# Minibinder design against a Ligilactobacillus transcriptional regulator

The target is a winged helix-turn-helix transcriptional regulator from Ligilactobacillus, or possibly one domain of it.

Target sequence: MDFIRFGQLKKLLPDIAETTLTKQLRQLEKDKLIKRQVYPEVPPRVEYYLSPQGEAFKKVLDSIEEWGTNYIKYLQQTDN

Starting minibinder: SSVARILAALSRLEDVAARVEGRGLDEDARLIARAFERVFDAIKDGASPDEIDRRHGELEDAVERFRRRLR

Structure prediction before any mutation:
Amino acid sequence: MDFIRFGQLKKLLPDIAETTLTKQLRQLEKDKLIKRQVYPEVPPRVEYYLSPQGEAFKKVLDSIEEWGTNYIKYLQQTDN
Amino acid sequence: SSVARILAALSRLEDVAARVEGRGLDEDARLIARAFERVFDAIKDGASPDEIDRRHGELEDAVERFRRRLR
């Protein structure tokens, strides 16, 4: 199982604001694409991982990641 | 991490949406957006793996058409 903590996400994704990261995690959980596990500690440890639907969604996002990068470059060229 | 990759991809897609706001999308970008929405809806609705794969193939075809235009 591939899981990660919020602090680890912030470290891997420094350009994403903490409030945005929190909002996206809530939306992904609401859509049942990720699961949230709380472990009883002080302070509590919270971990996130993909559901089966989340794994399917990841495959789709992986297939369009290159397009997103190239389209931004295309738009930058046409802006000026 | 798989979760981190999804979040990064979503952040990139938000950047694209912000850059196109107010100027419209060209036809190829609109086809990609519609194909993506169809795949996403199928996943959320619990469609069969075969249906998800079919819609994913349609998305990949739309992306390839866009790539050819940029060459």

All structures and binding outcomes here are computed predictions, not measurements.

## Step 1: R12F

Binder Arg12, in helix 1, forms a salt bridge with target Glu65 and a hydrogen bond with Thr69. R12F is likely an improvement in predicted binding, and it becomes the running best. Phe12 lies against target Trp67, Gly68 and Ile72, while binder Arg5 takes over the Glu65 salt bridge. The ring probably helps by covering nonpolar surface without leaving that acid unpaired.

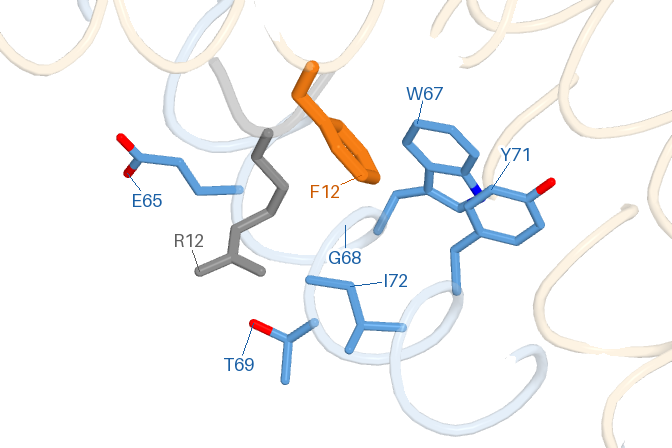
R12F near target Glu65, Trp67 and Ile72, with the old side chain gray, the new one orange and target residues blue. Dashes in these pictures mark polar contacts in a single prediction; only those that persist from model to model count as bonds in the text.

## Step 2: R23H and F36M

Binder loop residue Arg23 grazes target Tyr74, and Phe36, in helix 2, rests on target Val60 and Ile64. Quick pass on the pair: it seems to hurt predicted binding badly, and is dropped. His23 reaches target Leu75 and Asp79, but Met36 keeps only Ile64. Flexible methionine may fill the ring's space poorly, though neither replacement is tested alone.

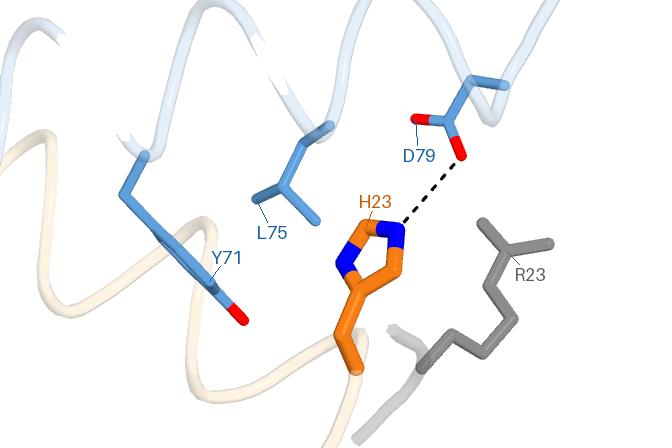
R23H with target Tyr71, Leu75 and Asp79.

## Step 3: L7I, A8G, L10Q and F12W

In binder helix 1, Leu7 sits among target leucines, Ala8 brushes target Leu13, Leu10 meets target Leu28, and Phe12 covers target Trp67 and Ile72. The predicted outcome for engagement of the target is a large loss, so none is kept. Ile7 loses target Leu9, Gln10 leaves Leu28, and Trp12 shifts toward target Ile64 and Glu65. A polar group among leucines and a helix-loosening glycine could both contribute.

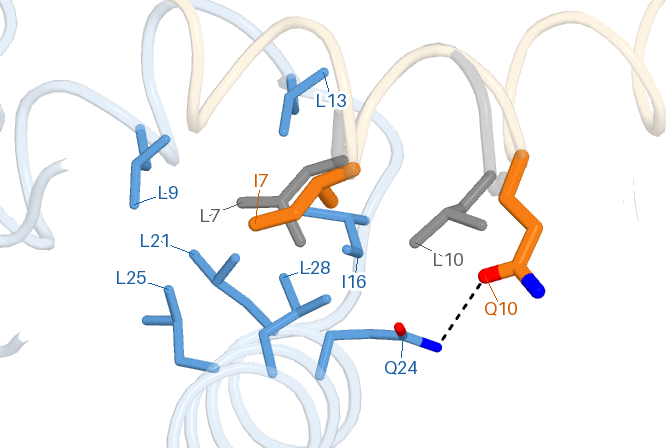
L7I and L10Q with target Leu9, Leu13, Gln24 and Leu28.

## Step 4: D26E, F40K, E60R and V63Q

In binder helix 2, Asp26 hydrogen-bonds to target Tyr71, and Phe40 touches target Leu28, Leu33 and Phe57. In helix 3, Glu60 bonds to target Ser63, and Val63 meets target Trp67. The set is likely a wash for modeled binding and is not adopted. Glu26 and Arg60 lose their predecessors' bonds, while Gln63 gains one to the target Ser63 backbone. Lys40 retains target Leu33 and Phe57, perhaps through its hydrocarbon stem.

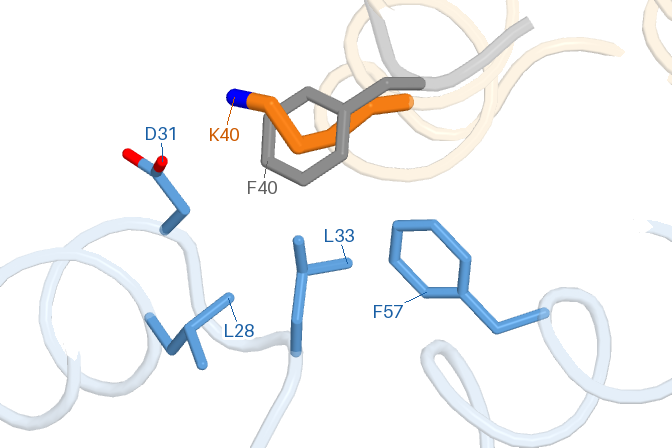
F40K with target Leu28, Asp31, Leu33 and Phe57.

## Step 5: L10I

Binder Leu10 leans on target Leu28. Quick pass on L10I: it seems binding-neutral in the model, and leucine stays. Ile10 only skims target Gln24 and Leu28, suggesting that a snug fit here matters little.

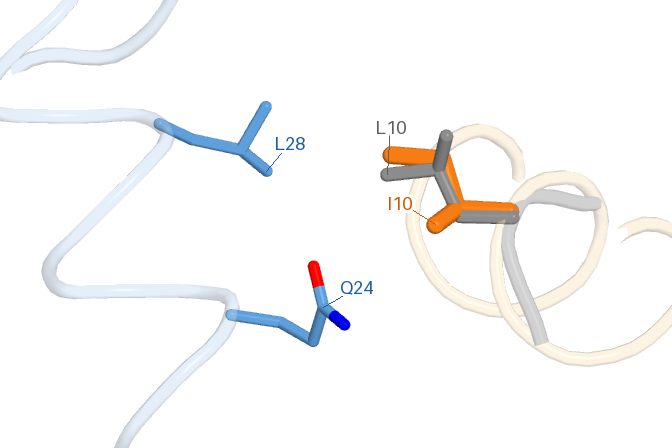
L10I with target Gln24 and Leu28.

## Step 6: I32T and L59K

Binder Ile32, in helix 2, contacts target Trp67, and Leu59, in helix 3, contacts target Ile64. The computed outcome for engagement is a large loss, and the pair is discarded. Thr32 still reaches Trp67, while Lys59 trades Ile64 for a hydrogen bond to target Ser63. Both replacements add polarity where the binder's helices meet a hydrophobic target surface, which probably disturbs packing.

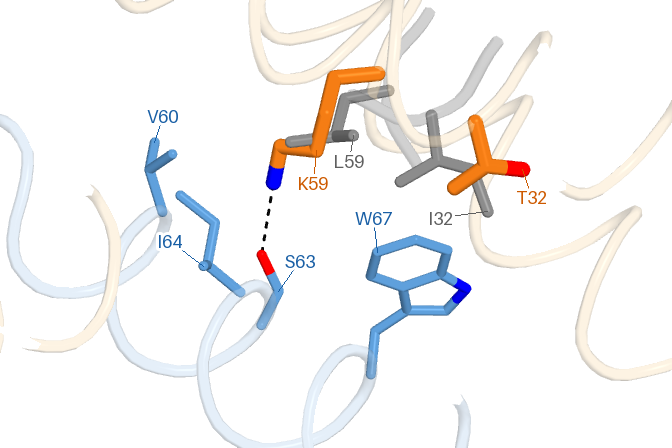
L59K and I32T with target Ser63, Ile64 and Trp67.

## Step 7: F36Y, I43F, D45L and L59F

Binder Phe36 and Leu59 share target Ile64. In helix 2, Ile43 fits against target Gln53, Ala56 and Phe57, and Asp45 grazes Gln53. The set is likely a major setback for predicted binding and is left behind. Tyr36 exchanges target Val60 for Phe57, Phe43 loses the backbone hydrogen bond to Gln53, Leu45 finds no lasting partner, and Phe59 adds target Ser63. The larger side chains may together crowd the interface.

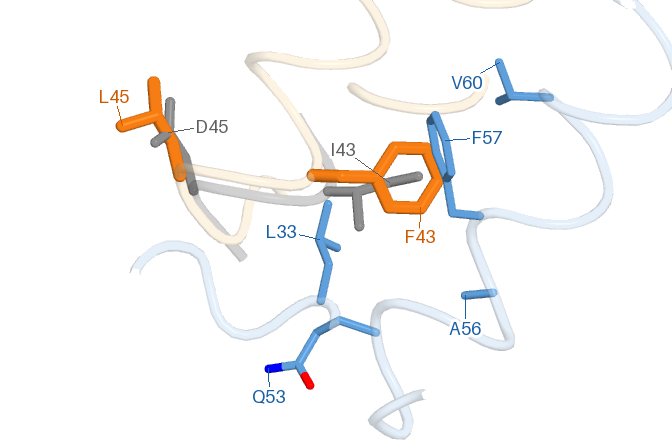
I43F and D45L with target Gln53, Ala56, Phe57 and Val60.

## Step 8: D26V and A29V

Early in binder helix 2, Asp26 hydrogen-bonds to target Tyr71, and Ala29 nestles against target Trp67 and Tyr71. Quick pass on these valines: they seem to hurt modeled binding severely, so the running best stands. The variant cannot be placed reliably, leaving its contacts unknown. Valine cannot make aspartate's side-chain bond, and may be too bulky at position 29.

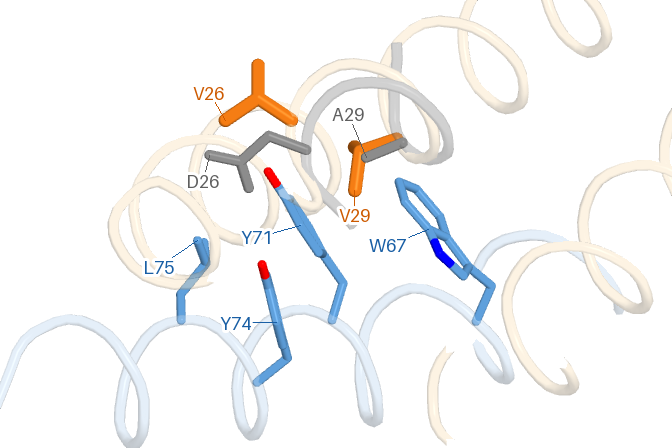
A29V and D26V, overlaid on the earlier design's pose, with target Trp67, Tyr71 and Tyr74.

## Step 9: R67T

Binder Arg67, in helix 3, has no consistent partner on the target. The predicted outcome of R67T for engagement is essentially no change, and arginine stays. Thr67 is equally unattached, which may explain the tolerance, although binder Glu60 loses its bond to target Ser63.

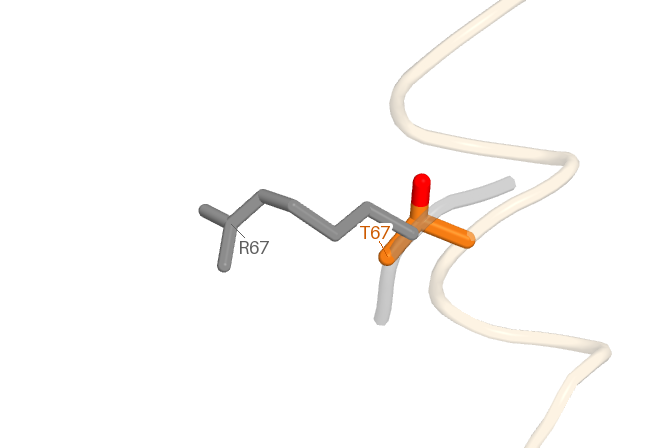
R67T, with no target residue near enough to draw.

## Step 10: S1P and A4R

Binder Ser1 touches target Ile4, and Ala4, in helix 1, lies lightly against target Ile4, Leu9, Leu12 and Leu13. The pair is likely a severe setback for predicted binding and is dropped. No dependable arrangement of the complex emerges. A long, charged arginine may not fit that nonpolar corner, but proline's share is unknown.

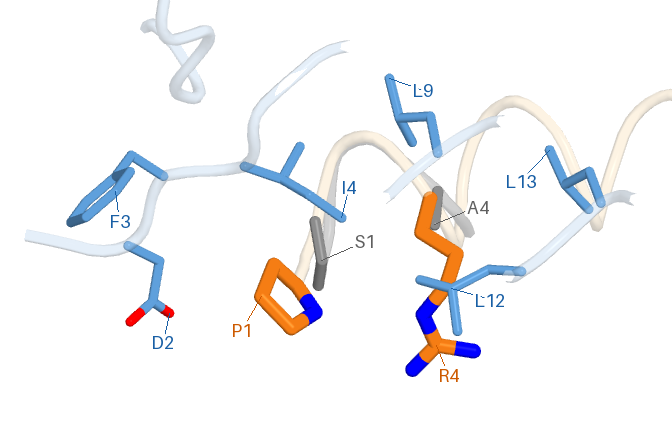
A4R and S1P with target Ile4, Leu9, Leu12 and Leu13.

## Step 11: V3F, R5K, L13V and I32A

In binder helix 1, Val3 tucks against target Ile4, Leu9, Tyr48 and Tyr49, and Arg5 pairs with target Asp62 and Glu65. Binder Leu13 meets target Ile64 and shares Trp67 with binder Ile32. Quick pass on the set: it seems to hurt computed binding greatly, and none is kept. The pose is too uncertain to show why. Overfilling position 3 and underfilling 13 and 32 are plausible causes.

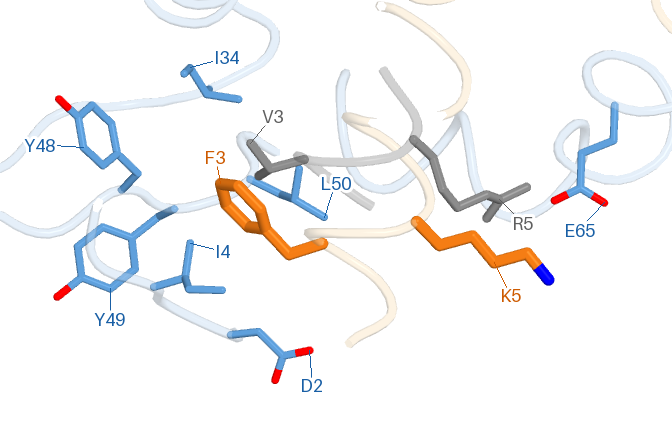
V3F and R5K with target Ile4, Tyr48, Tyr49 and Glu65.

## Step 12: G24A and V63M

Binder loop residue Gly24 brushes target Tyr74, and Val63 touches target Trp67. The predicted outcome for engagement is an improvement, and both join R12F in the running best. Ala24 makes no lasting contact, whereas Met63 spreads across target Ser63, Ile64 and Trp67, with a backbone hydrogen bond to Trp67. Methionine's reach is a plausible cause, though alanine could also stiffen the loop.

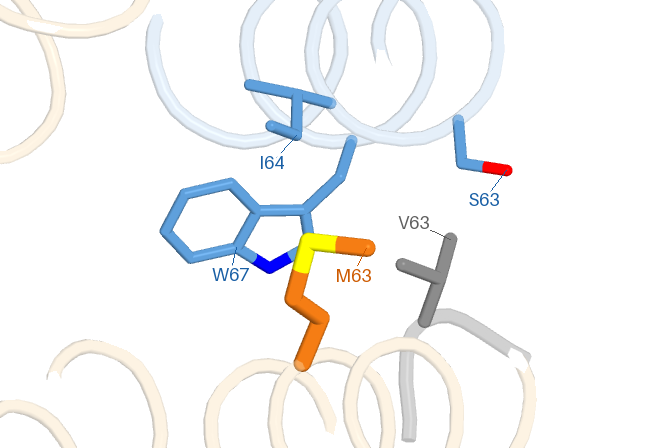
V63M with target Ser63, Ile64 and Trp67.

## Step 13: L10I, F40R, D45N and R67T

Binder Phe40 rests on target Leu28, Leu33 and Phe57. Binder Leu10, Asp45 and Arg67 now just skim target Gln24, Gln53 and Trp67, respectively. The set is likely an improvement in modeled binding, and all four carry forward.

Arg40 keeps Phe57 and forms a salt bridge with target Asp31. Ile10 meets target Leu28, Thr67 hydrogen-bonds to target Trp67, and Asn45 stays free. Arginine seems suited to a nonpolar patch edged by an acid. L10I and R67T are neutral alone, but on an earlier design, so the credit cannot be assigned.

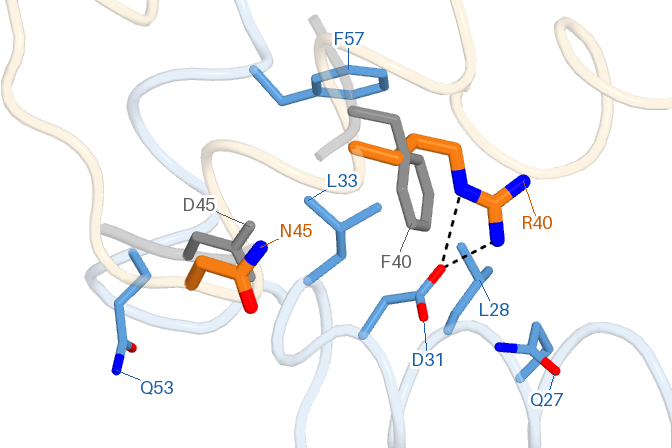
F40R and D45N with target Asp31, Leu33, Gln53 and Phe57.

## Step 14: V16R

Binder Val16, in helix 1, sits against target Trp67 and Tyr71. Quick pass on V16R: it seems to hurt predicted binding, so valine stays. Arg16 hydrogen-bonds to Tyr71 but leaves Trp67, and binder Leu13 loses target Ile64. The new bond apparently does not repay the lost nonpolar contact.

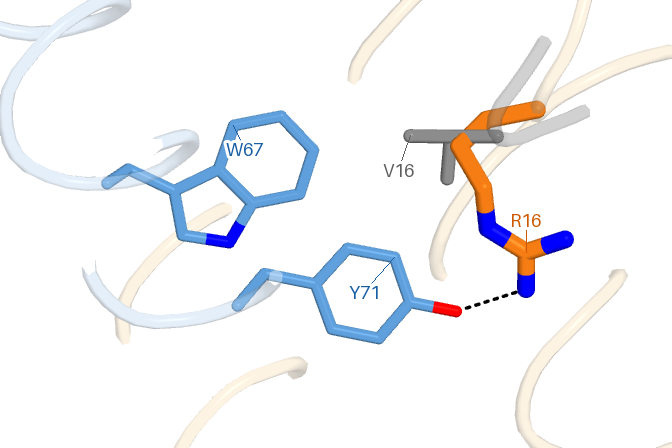
V16R with target Trp67 and Tyr71.

## Step 15: I6L and I32D

Binder Ile6, in helix 1, contacts target Leu28, Phe57 and Leu61, and binder Ile32 leans on target Trp67. The modeled outcome for engagement is a loss, and neither is kept. Leu6 has the same partners, and Asp32 adds a hydrogen bond to Trp67, so these contacts do not explain the result. Partly burying aspartate's charge may be the cost.

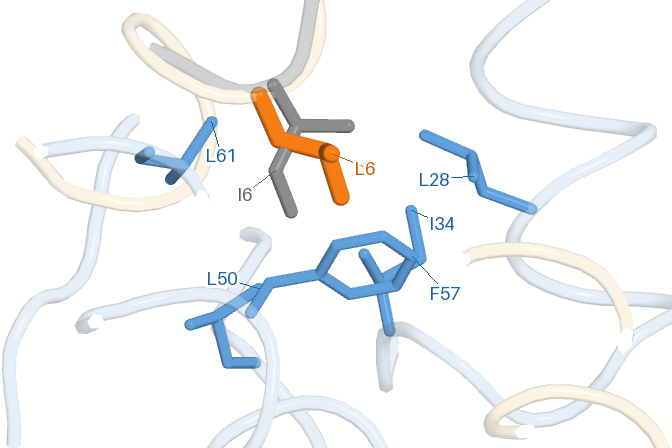
I6L with target Leu28, Phe57 and Leu61.

## Step 16: H56Q

Binder His56, in helix 3, touches target Lys59 and Val60 and hydrogen-bonds to Ser63. H56Q is likely a wash for predicted binding, and histidine stays. Gln56 preserves these contacts and adds a bond to the target Lys59 backbone, suggesting that either polar side chain serves.

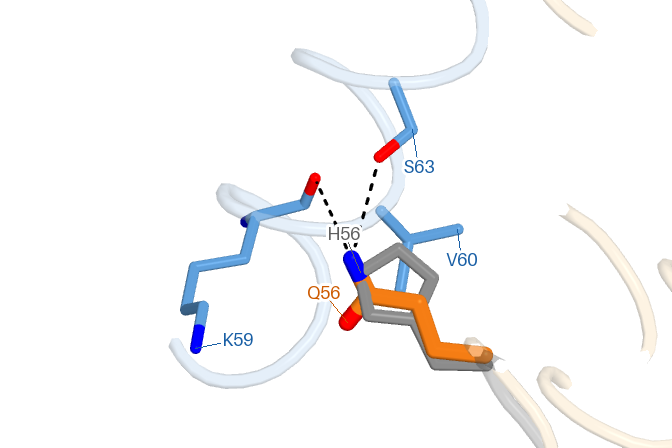
H56Q with target Lys59, Val60 and Ser63.

## Step 17: I6V

Binder Ile6 lies among target Leu28, Phe57 and Leu61. Quick pass on I6V: it seems neutral for computed binding, and isoleucine stays. Val6 reaches the same residues, so the site apparently tolerates one carbon fewer.

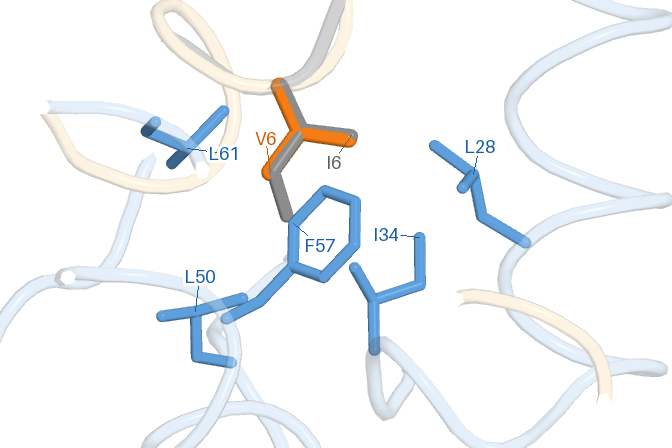
I6V with target Leu28, Phe57 and Leu61.

## The resulting design

The overall best comes from step 13 and carries L10I, R12F, G24A, F40R, D45N, V63M and R67T. It is predicted to bind far better than the start, with a confidently modeled interface.

Final sequence: SSVARILAAISFLEDVAARVEGRALDEDARLIARAFERVRDAIKNGASPDEIDRRHGELEDAMERFTRRLR

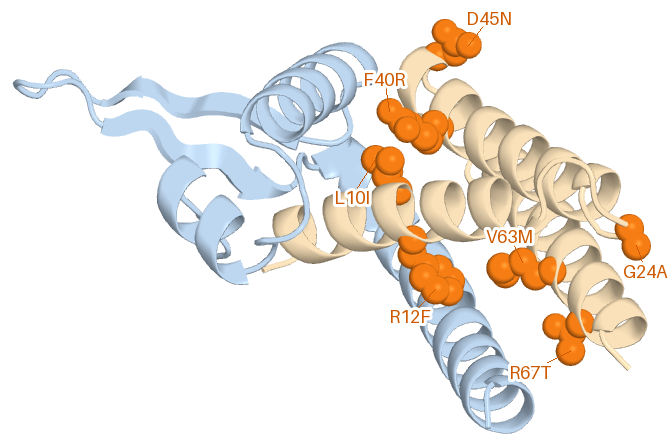
The final complex, with the target pale blue, the binder pale orange and the changed side chains as orange spheres.

## What this target wants from a binder

The predictions favor nonpolar cover along the target helix bearing Phe57, Ile64, Trp67 and Tyr71. Binder Phe12 is the clearest gain, and valine beats arginine at 16. Binder Leu13, Ile32, Phe36, Ile43, Leu59 and Met63 complete that surface, though they are varied only in combinations. Binder Val3, Ile6 and Leu7 supply aliphatic side chains for the target region around Leu9 and Leu28.

At the rim, the favored models pair binder Arg5 with target Asp62 and Glu65, binder Arg40 with target Asp31, and histidine or glutamine at binder position 56 with target Ser63.

The predictions disfavor combinations that put polar groups at binder positions 32 and 59, or add bulk at 3, 4, 29 and 43. A new hydrogen bond is not, by itself, a reason to expect tighter binding.